Mutating an antibody against a 3'-5' exonuclease domain-containing protein

An arginine stands out on the target, held by the antibody's second light-chain loop and a nearby stretch of framework. The target is a 3'-5' exonuclease domain-containing protein from Didymodactylos carnosus, possibly a single domain of it, and the binder is an antibody Fv.

Target sequence: MSAFRDGSSFEPQIVLIQISTYCKDYIKFTNEIDHHVMSTLNSITDNDNIVKIIHDCAQDIKYLRRDFNLLFTNVFDTKAGAKMLYSKSKYSFLLDKYFSIDTSELKDNYQCHDWLSRPYDRQTLLYAQLDCHFLIKIRAKLMYEI

Starting design: VH: EVQLQQSGPELVKPGASVKMSCKASGYTFTSPKIHWVKQKPGQGLEWIGYIKINKGSAKYNEKFKGKATLTSDKSSSTAYMELSSLTSEDSAVYYCARWFPYGYWGQGTLVTVSA VL: DIVMTQSPATLSVTPGDRVSLSCRASQSIFGFVHWYRQKSHESPRLLIKYGNQLESGIPSRFSGSGSGSDFTLSINSVEPEDVGVYYCQNHFTKPVTFGSGTKLEIK

Folding the sequences together gives this model.
């Protein structure tokens, strides 16, 4: 799971949520999701029997709770997991380490991107999708190594 | 406007080494990766590796480790590739390229290895 | 390494024809595919990036489609200047790999 925020430094708001399952990736604009869908998502996030995998989760969980009343239990933070094994812990490091994926040029381009500016071109959508797609496999890789 | 100017053609003997250059010019906000690509006559394209000019750090296709050495000079915005222990299999055109955010290619450097 | 398989190897056409060039990756590359045309004695020129984004200065008769592992370059109405070899490129994982090319020629 991943989320992008607007450019507000004082009152940032979640504008995009990316969710990956074993078989499908979802990219959702928060202004297009009704509260019934978000309530259903809460039944997953607040379920101790389901692991939620997030990279660097503290701020994402804070704003998702604030903006959508999403409660999280049983969270695996891949950044915390990476810190147990390596001197580097960025998501881009894990992508390169485990899958030989090099996103460094793309990541630099999107560091300060205005995620409110739509429609997204294909490059932008692909970057957003990659932010969560490999999290399940990354957790598996990290857990195998400890 | 980004331009990649490569050094001229080389005629070399087997067993020797050759070093070619790729000078990047034009406006850029980021530290570029300069990719290197081999093309044998009448054949396809094969990625050698890249170098980050400003950091001097390189990544290689495993196939070219030991054959190619990538270096840079950040003061002149120039990337270099040295090919060692040349054989006839090394006769090719060698391109440098900058692929992000746009696809810029140098004009190529022809290397001919002839006994 | 990701293998990029292009077909056909050669395509002979008449000006004005609509053509499609195929590129298949051996595993999903998420649309991190780029298309180049190389004219005789020239360096490759980028036509399409990320599977479907037309590069600036490239005529609108060129288009790209596909996702995952199957990609297509289309030329709506071939012109004589379109002769050359067309390559697809995997830029998702290292090593970067290219297809073997499709040679486009005019009858």
């Amino acid at each position: 799971m991943s989320a992008f925020r607007d450019g507000s430094s004082f009152e940032p708001q979640i504008v995009l949520i990316q969710i990956s399952t074993y078989c499908k990736d979802y990219i959702k604009f928060t202004n297009e999701i009704d509260h019934h869908v978000m309530s259903t998502l809460n039944s997953i996030t607040d379920n101790d029997n389901i692991v939620k995998i997030i990279h660097d989760c503290a701020q994402d969980i804070k704003y998702l709770r604030r903006d959508f009343n999403l409660l999280f239990t049983n969270v695996f933070d891949t950044k915390a997991g990476a810190k147990m094994l390596y001197s580097k812990s960025k998501y881009s490091f894990l992508l390169d380490k485990y899958f030989s994926i090099d996103t460094s040029e793309l990541k630099d381009n999107y560091q300060c991107h205005d995620w409110l500016s739509r429609p997204y071109d294909r490059q932008t959508l692909l970057y957003a999708q990659l932010d969560c797609h490999f999290l399940i496999k990354i957790r598996a890789k990290l857990m195998y190594e400890i | 406007e980004v331009q990649l100017q490569q050094s001229g053609p080389e005629l070399v003997k087997p067993g020797a080494s050759v070093k070619m250059s790729c000078k990047a010019s034009g406006y850029t906000f980021t530290s570029p990766k300069i990719h290197w690509v081999k093309q044998k006559p009448g054949q396809g394209l094969e990625w050698i590796g890249y170098i980050k000019i400003n950091k001097g750090s390189a990544k290689y296709n495993e196939k070219f480790k030991g054959k190619a050495t990538l270096t840079s000079d950040k003061s002149s915005s120039t990337a270099y590739m040295e090919l060692s222990s040349l054989t006839s299999e090394d006769s090719a055109v060698y391109y440098c390229a900058r692929w992000f955010p746009y696809g810029y290619w140098g004009q190529g450097t022809l290397v001919t290895v002839s006994a | 390494d990701i293998v990029m398989t292009q077909s056909p190897a050669t395509l002979s056409v008449t000006p004005g024809d609509r053509v499609s060039l195929s590129c298949r990756a051996s595993q999903s590359i998420f649309g991190f595919v780029h298309w180049y045309r190389q004219k005789s004695h020239e360096s490759p020129r980028l036509l399409i990036k990320y599977g479907n984004q037309l590069e600036s200065g490239i005529p609108s008769r060129f288009s790209g489609s596909g996702s995952g592992s199957d990609f297509t370059l289309s030329i709506n109405s071939v012109e004589p200047e379109d002769v050359g070899v067309y390559y697809c490129q995997n830029h998702f994982t290292k090593p970067v790999t290219f297809g073997s090319g499709t040679k486009l020629e005019i009858k």

Numbering runs sequentially along each chain. Antibody residues are marked heavy or light, and unmarked residues, such as that arginine, R122, are the target's. Every structure here, and every gain, loss or tie, is computed rather than measured. Each trial mutates the best design so far, called the reference, and is compared with it.

Trial 1. Heavy K33, in CDR-H1, forms a salt bridge with D102, hydrogen-bonds to S104 and rests against E105. What does heavy K33R do?

Result: Predicted affinity is about the same, and lysine stays. Arginine repeats these contacts, suggesting that either positive side chain serves, though light Y50 loses its backbone hydrogen bond to R122.

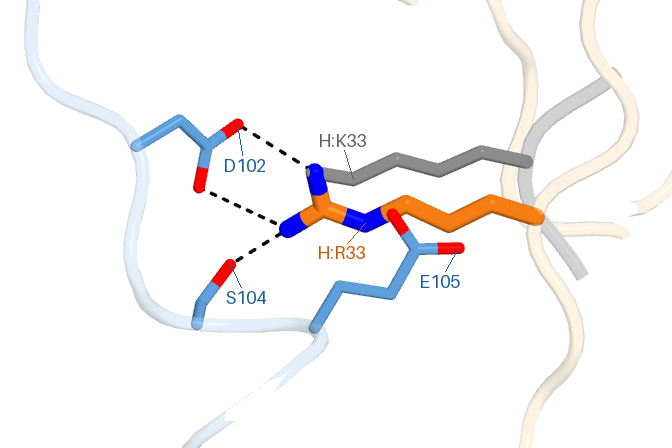
Heavy K33R beside D102, S104 and E105, with the old side chain gray, the new one orange and target residues blue. Only one of the repeated predictions is pictured each time, with dashes for its possible hydrogen bonds; the text follows the consensus of the predictions, so the two can differ.

Trial 2. Heavy F100, in CDR-H3, lies against the helical residues E105, L106 and N109. How does heavy F100L fare?

Result: It scores about level with the reference and is not kept. Leucine touches only E105, so the ring's wider reach seems dispensable here.

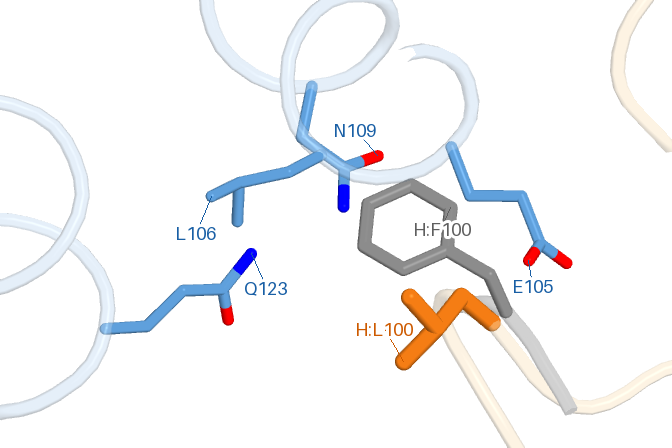
Heavy F100L with E105, L106, N109 and Q123.

Trial 3. Light F92, in CDR-L3, covers a hydrophobic patch of I101, L130 and F134. What follows from the polar mutation light F92Q?

Result: Little change in affinity is expected, and the reference stands. Glutamine retains only I101, and light F32 loses L126 and L130. A new hydrogen bond from light Y50 to Q123 may partly compensate.

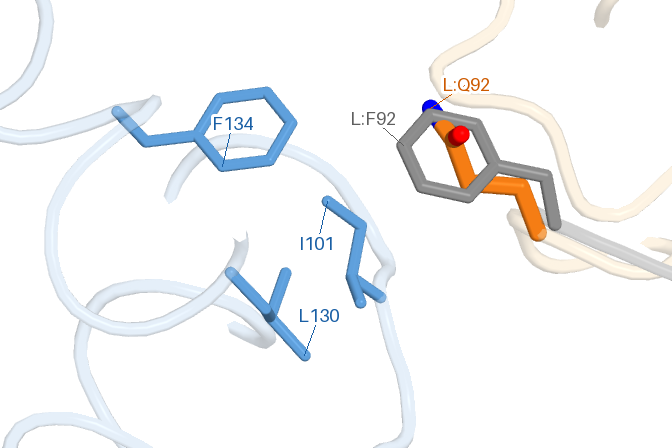
Light F92Q with I101, L130 and F134.

Trial 4. Light G31, in CDR-L1, only grazes R122 and L126. What happens when light G31T adds a side chain?

Result: The two designs score much alike, so glycine remains. Threonine meets R122 and L126 and hydrogen-bonds to Q123, but light Q53 loses its hydrogen bonds to the backbone of R122 and Q123. Gains and losses plausibly cancel.

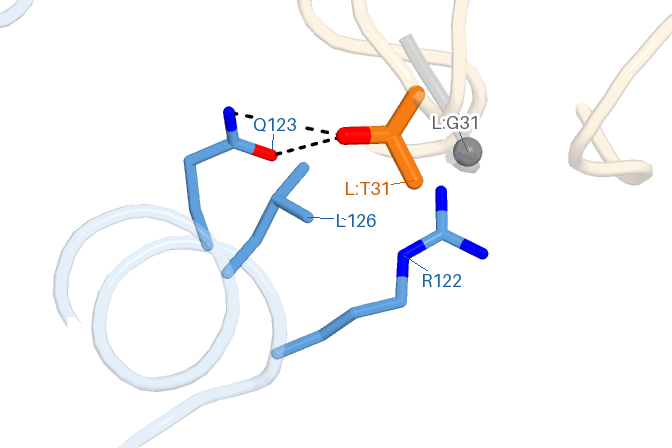
Light G31T with R122, Q123 and L126.

Trial 5. Light F30, also in CDR-L1, spans Q129, L130, H133 and F134 along a helix. What is the effect of light F30L?

Result: The modelled interface improves, and this design becomes the reference. Leucine keeps only H133, and light F32 loses L130, so the contacts do not explain the gain. Perhaps a smaller hydrophobic side chain fits against the helix with less strain.

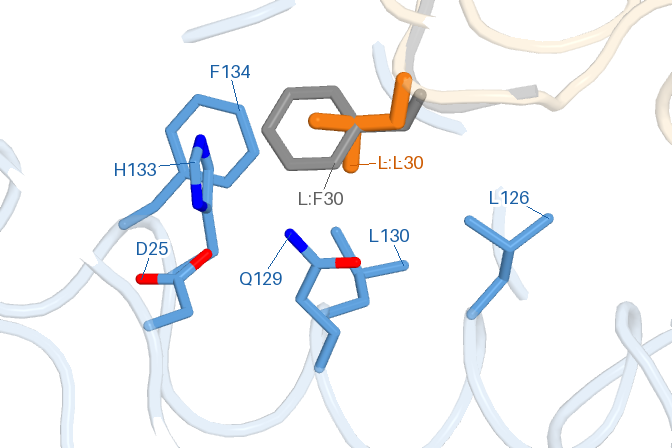
Light F30L with Q129, L130, H133 and F134.

Trial 6. Light F92 still touches I101, L130 and F134. How does light F92L, nonpolar but without the ring, compare?

Result: Predicted affinity hardly moves, and the mutation is dropped. Leucine reaches only I101, and light Y50 loses its backbone hydrogen bond to R122. As with glutamine, reaching L130 and F134 from here appears optional.

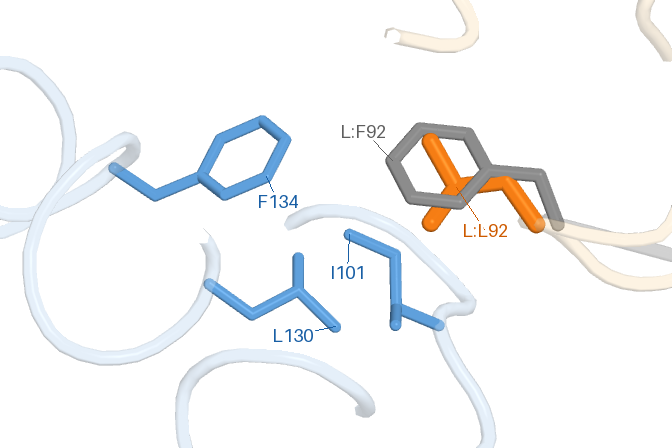
Light F92L with I101, L130 and F134.

Trial 7. In the current reference, heavy F100 contacts Q123 as well as E105, L106 and N109. What does heavy F100M do?

Result: It scores below the reference, so phenylalanine stays. Methionine merely brushes E105, D108 and N109, while heavy K33 leaves D102, S104 and E105 for a salt bridge with D108. Since leucine was tolerated earlier, the cause may be methionine's flexibility and the shifted pose more than the missing ring.

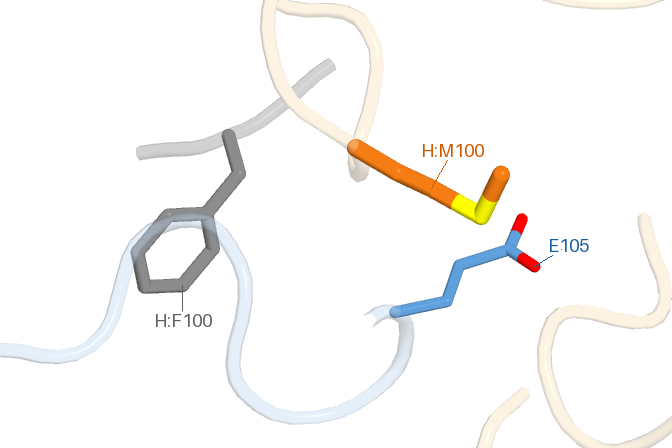
Heavy F100M near E105, with the old binder laid onto the new pose.

Trial 8. Light G31 remains at the fringe of R122 and L126. What comes of light G31Q?

Result: Predicted affinity is lower, and glycine is retained. Glutamine contacts both residues and hydrogen-bonds to R122, but light Y50 and light N52 lose their hold on that arginine. Being longer than threonine, it may displace more useful contacts than it supplies.

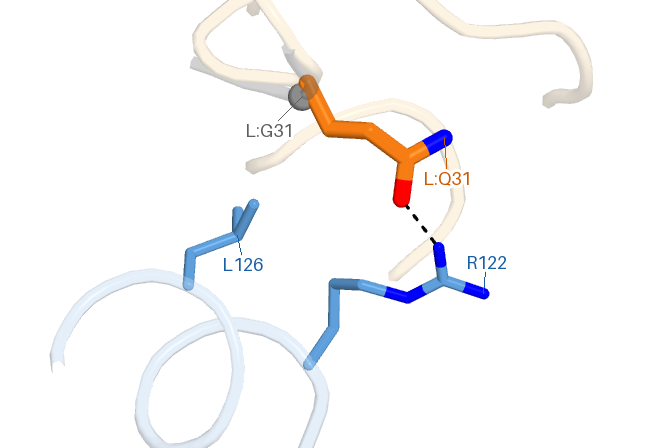
Light G31Q with R122 and L126.

Trial 9. Light F32, in CDR-L1, bridges the helical leucines L106 and L126. How does light F32M perform?

Result: The modelled interface deteriorates, and the reference is unchanged. Methionine keeps L126 but loses L106, suggesting that a broad, rigid ring is better at spanning them.

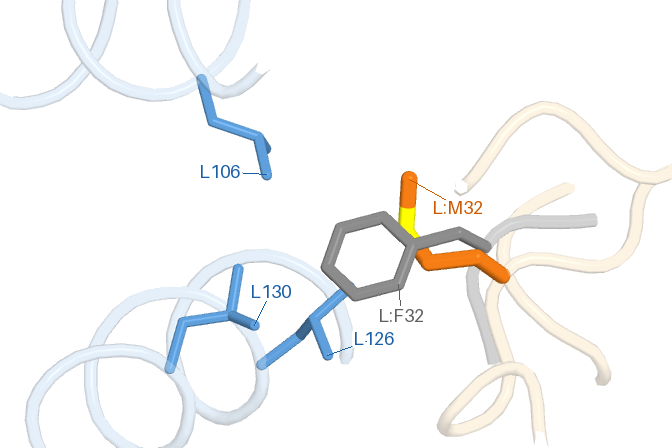
Light F32M with L106, L126 and L130.

Trial 10. Light L30 leans on H133. What happens with light L30P?

Result: The design scores far below the reference, and leucine stays. Proline loses H133 and scarcely reaches L126, while R122 loses its contact with light N52 and its backbone hydrogen bond with light G66. Proline restricts the backbone, which may reshape the loop and disturb its neighbours.

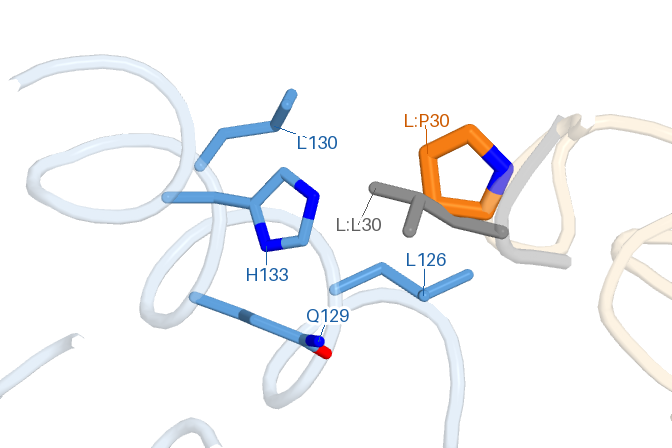
Light L30P with L126, Q129, L130 and H133.

Trial 11. Light F32 again starts in contact with L106 and L126. What does the branched side chain of light F32I bring?

Result: This mutation is expected to reduce affinity and is discarded. Isoleucine only skims L126, and light Y50 and light N52 let go of R122. Taken with methionine, this suggests that hydrophobicity alone cannot replace the ring's shape.

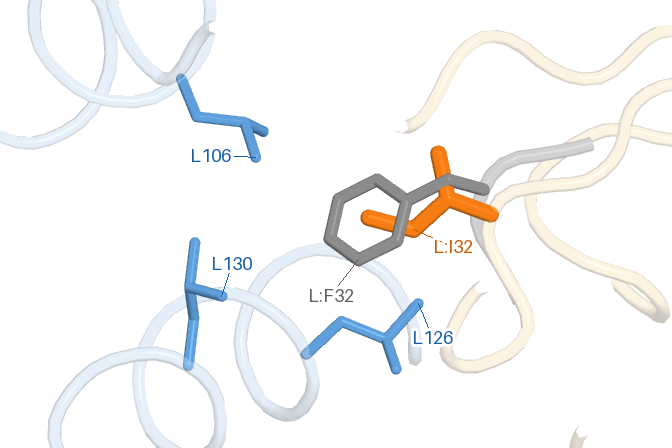
Light F32I with L106, L126 and L130.

Trial 12. Light K94, in CDR-L3, forms a salt bridge with D96, shares a backbone-to-backbone hydrogen bond with S100 and touches D102. How does light K94R compare?

Result: Predicted affinity is higher, and the mutation joins light F30L in the reference. Arginine preserves both bonds and lies against S100 instead of D102. Heavy K52 gains a salt bridge with D102, light T93 reaches I101 and light L30 reaches Q129, although heavy K33 loses its hydrogen bond to S104. The benefit may come partly from these surrounding adjustments.

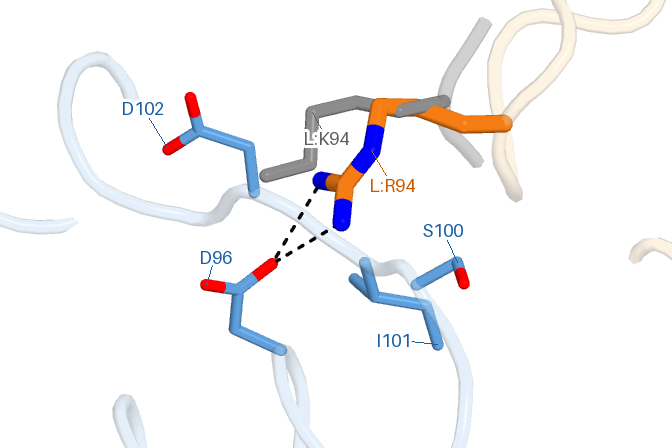
Light K94R with D96, S100, I101 and D102.

Trial 13. Light F92 contacts I101, L130 and F134 in this reference too. What does light F92L do with the new arginine nearby?

Result: It scores roughly even with the reference and is not adopted. Leucine again holds only I101, and light L30 loses Q129. Tolerance for a smaller residue seems to carry across backgrounds.

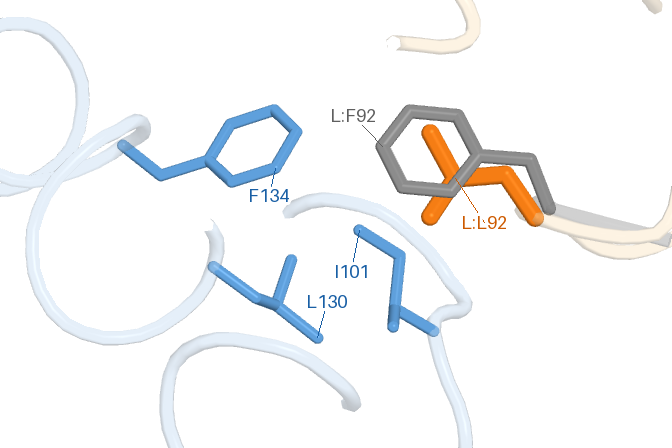
Light F92L beside I101, L130 and F134.

Trial 14. Light R94 pairs with D96, touches S100 and bonds to its backbone. What is the effect of the uncharged replacement light R94N?

Result: The modelled interface deteriorates, so arginine stays. Asparagine retains only the backbone bond, and the salt bridge between heavy K52 and D102 disappears. Heavy K59 takes up D96, apparently without making up for a long, positive side chain at light position 94.

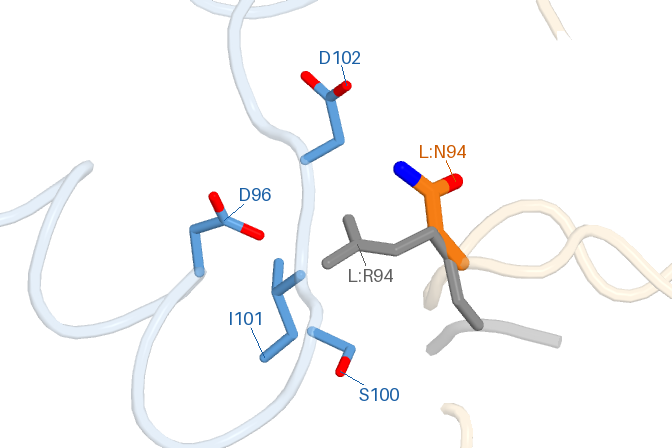
Light R94N with D96, S100, I101 and D102.

Trial 15. Light F92 sits on I101, L130 and F134. How does the larger ring of light F92W fare?

Result: Predicted affinity is lower, and phenylalanine is kept. Tryptophan touches the same residues, so the contacts offer no explanation. Crowding is a possibility, given that smaller side chains are tolerated.

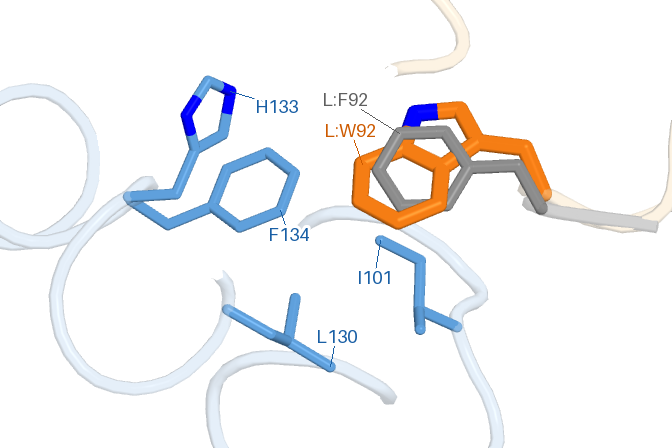
Light F92W with I101, L130, H133 and F134.

The best design is light F30L + light K94R. It scores far above the starting design, and its interface is predicted with confidence.

Final design: VH: EVQLQQSGPELVKPGASVKMSCKASGYTFTSPKIHWVKQKPGQGLEWIGYIKINKGSAKYNEKFKGKATLTSDKSSSTAYMELSSLTSEDSAVYYCARWFPYGYWGQGTLVTVSA VL: DIVMTQSPATLSVTPGDRVSLSCRASQSILGFVHWYRQKSHESPRLLIKYGNQLESGIPSRFSGSGSGSDFTLSINSVEPEDVGVYYCQNHFTRPVTFGSGTKLEIK

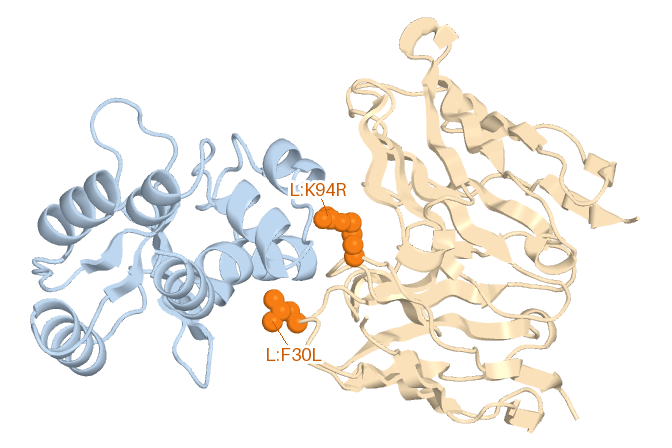
The final complex, with the target pale blue, the binder pale orange and the side chains of light F30L + light K94R as orange spheres.

Against this target, the predictions favor positive side chains facing the aspartates. Light position 94 meets D96, with arginine preferred over lysine or asparagine. Heavy K33, where arginine also serves, joins heavy K52 and the hydrogen-bonding heavy Y50 around D102. At R122, the favored design keeps light Y50, light N52, light Q53 and light G66 in contact, with glycine sufficient at light position 31 and threonine tolerated.

Along the helices, the predictions favor shape over bulk: leucine at light position 30, phenylalanine at light position 32 to bridge L106 and L126, and phenylalanine or leucine at heavy position 100. Light position 92 accepts phenylalanine, leucine or glutamine against I101. The models argue against proline at light 30, glutamine at light 31, methionine or isoleucine at light 32, tryptophan at light 92, asparagine at light 94 and methionine at heavy 100.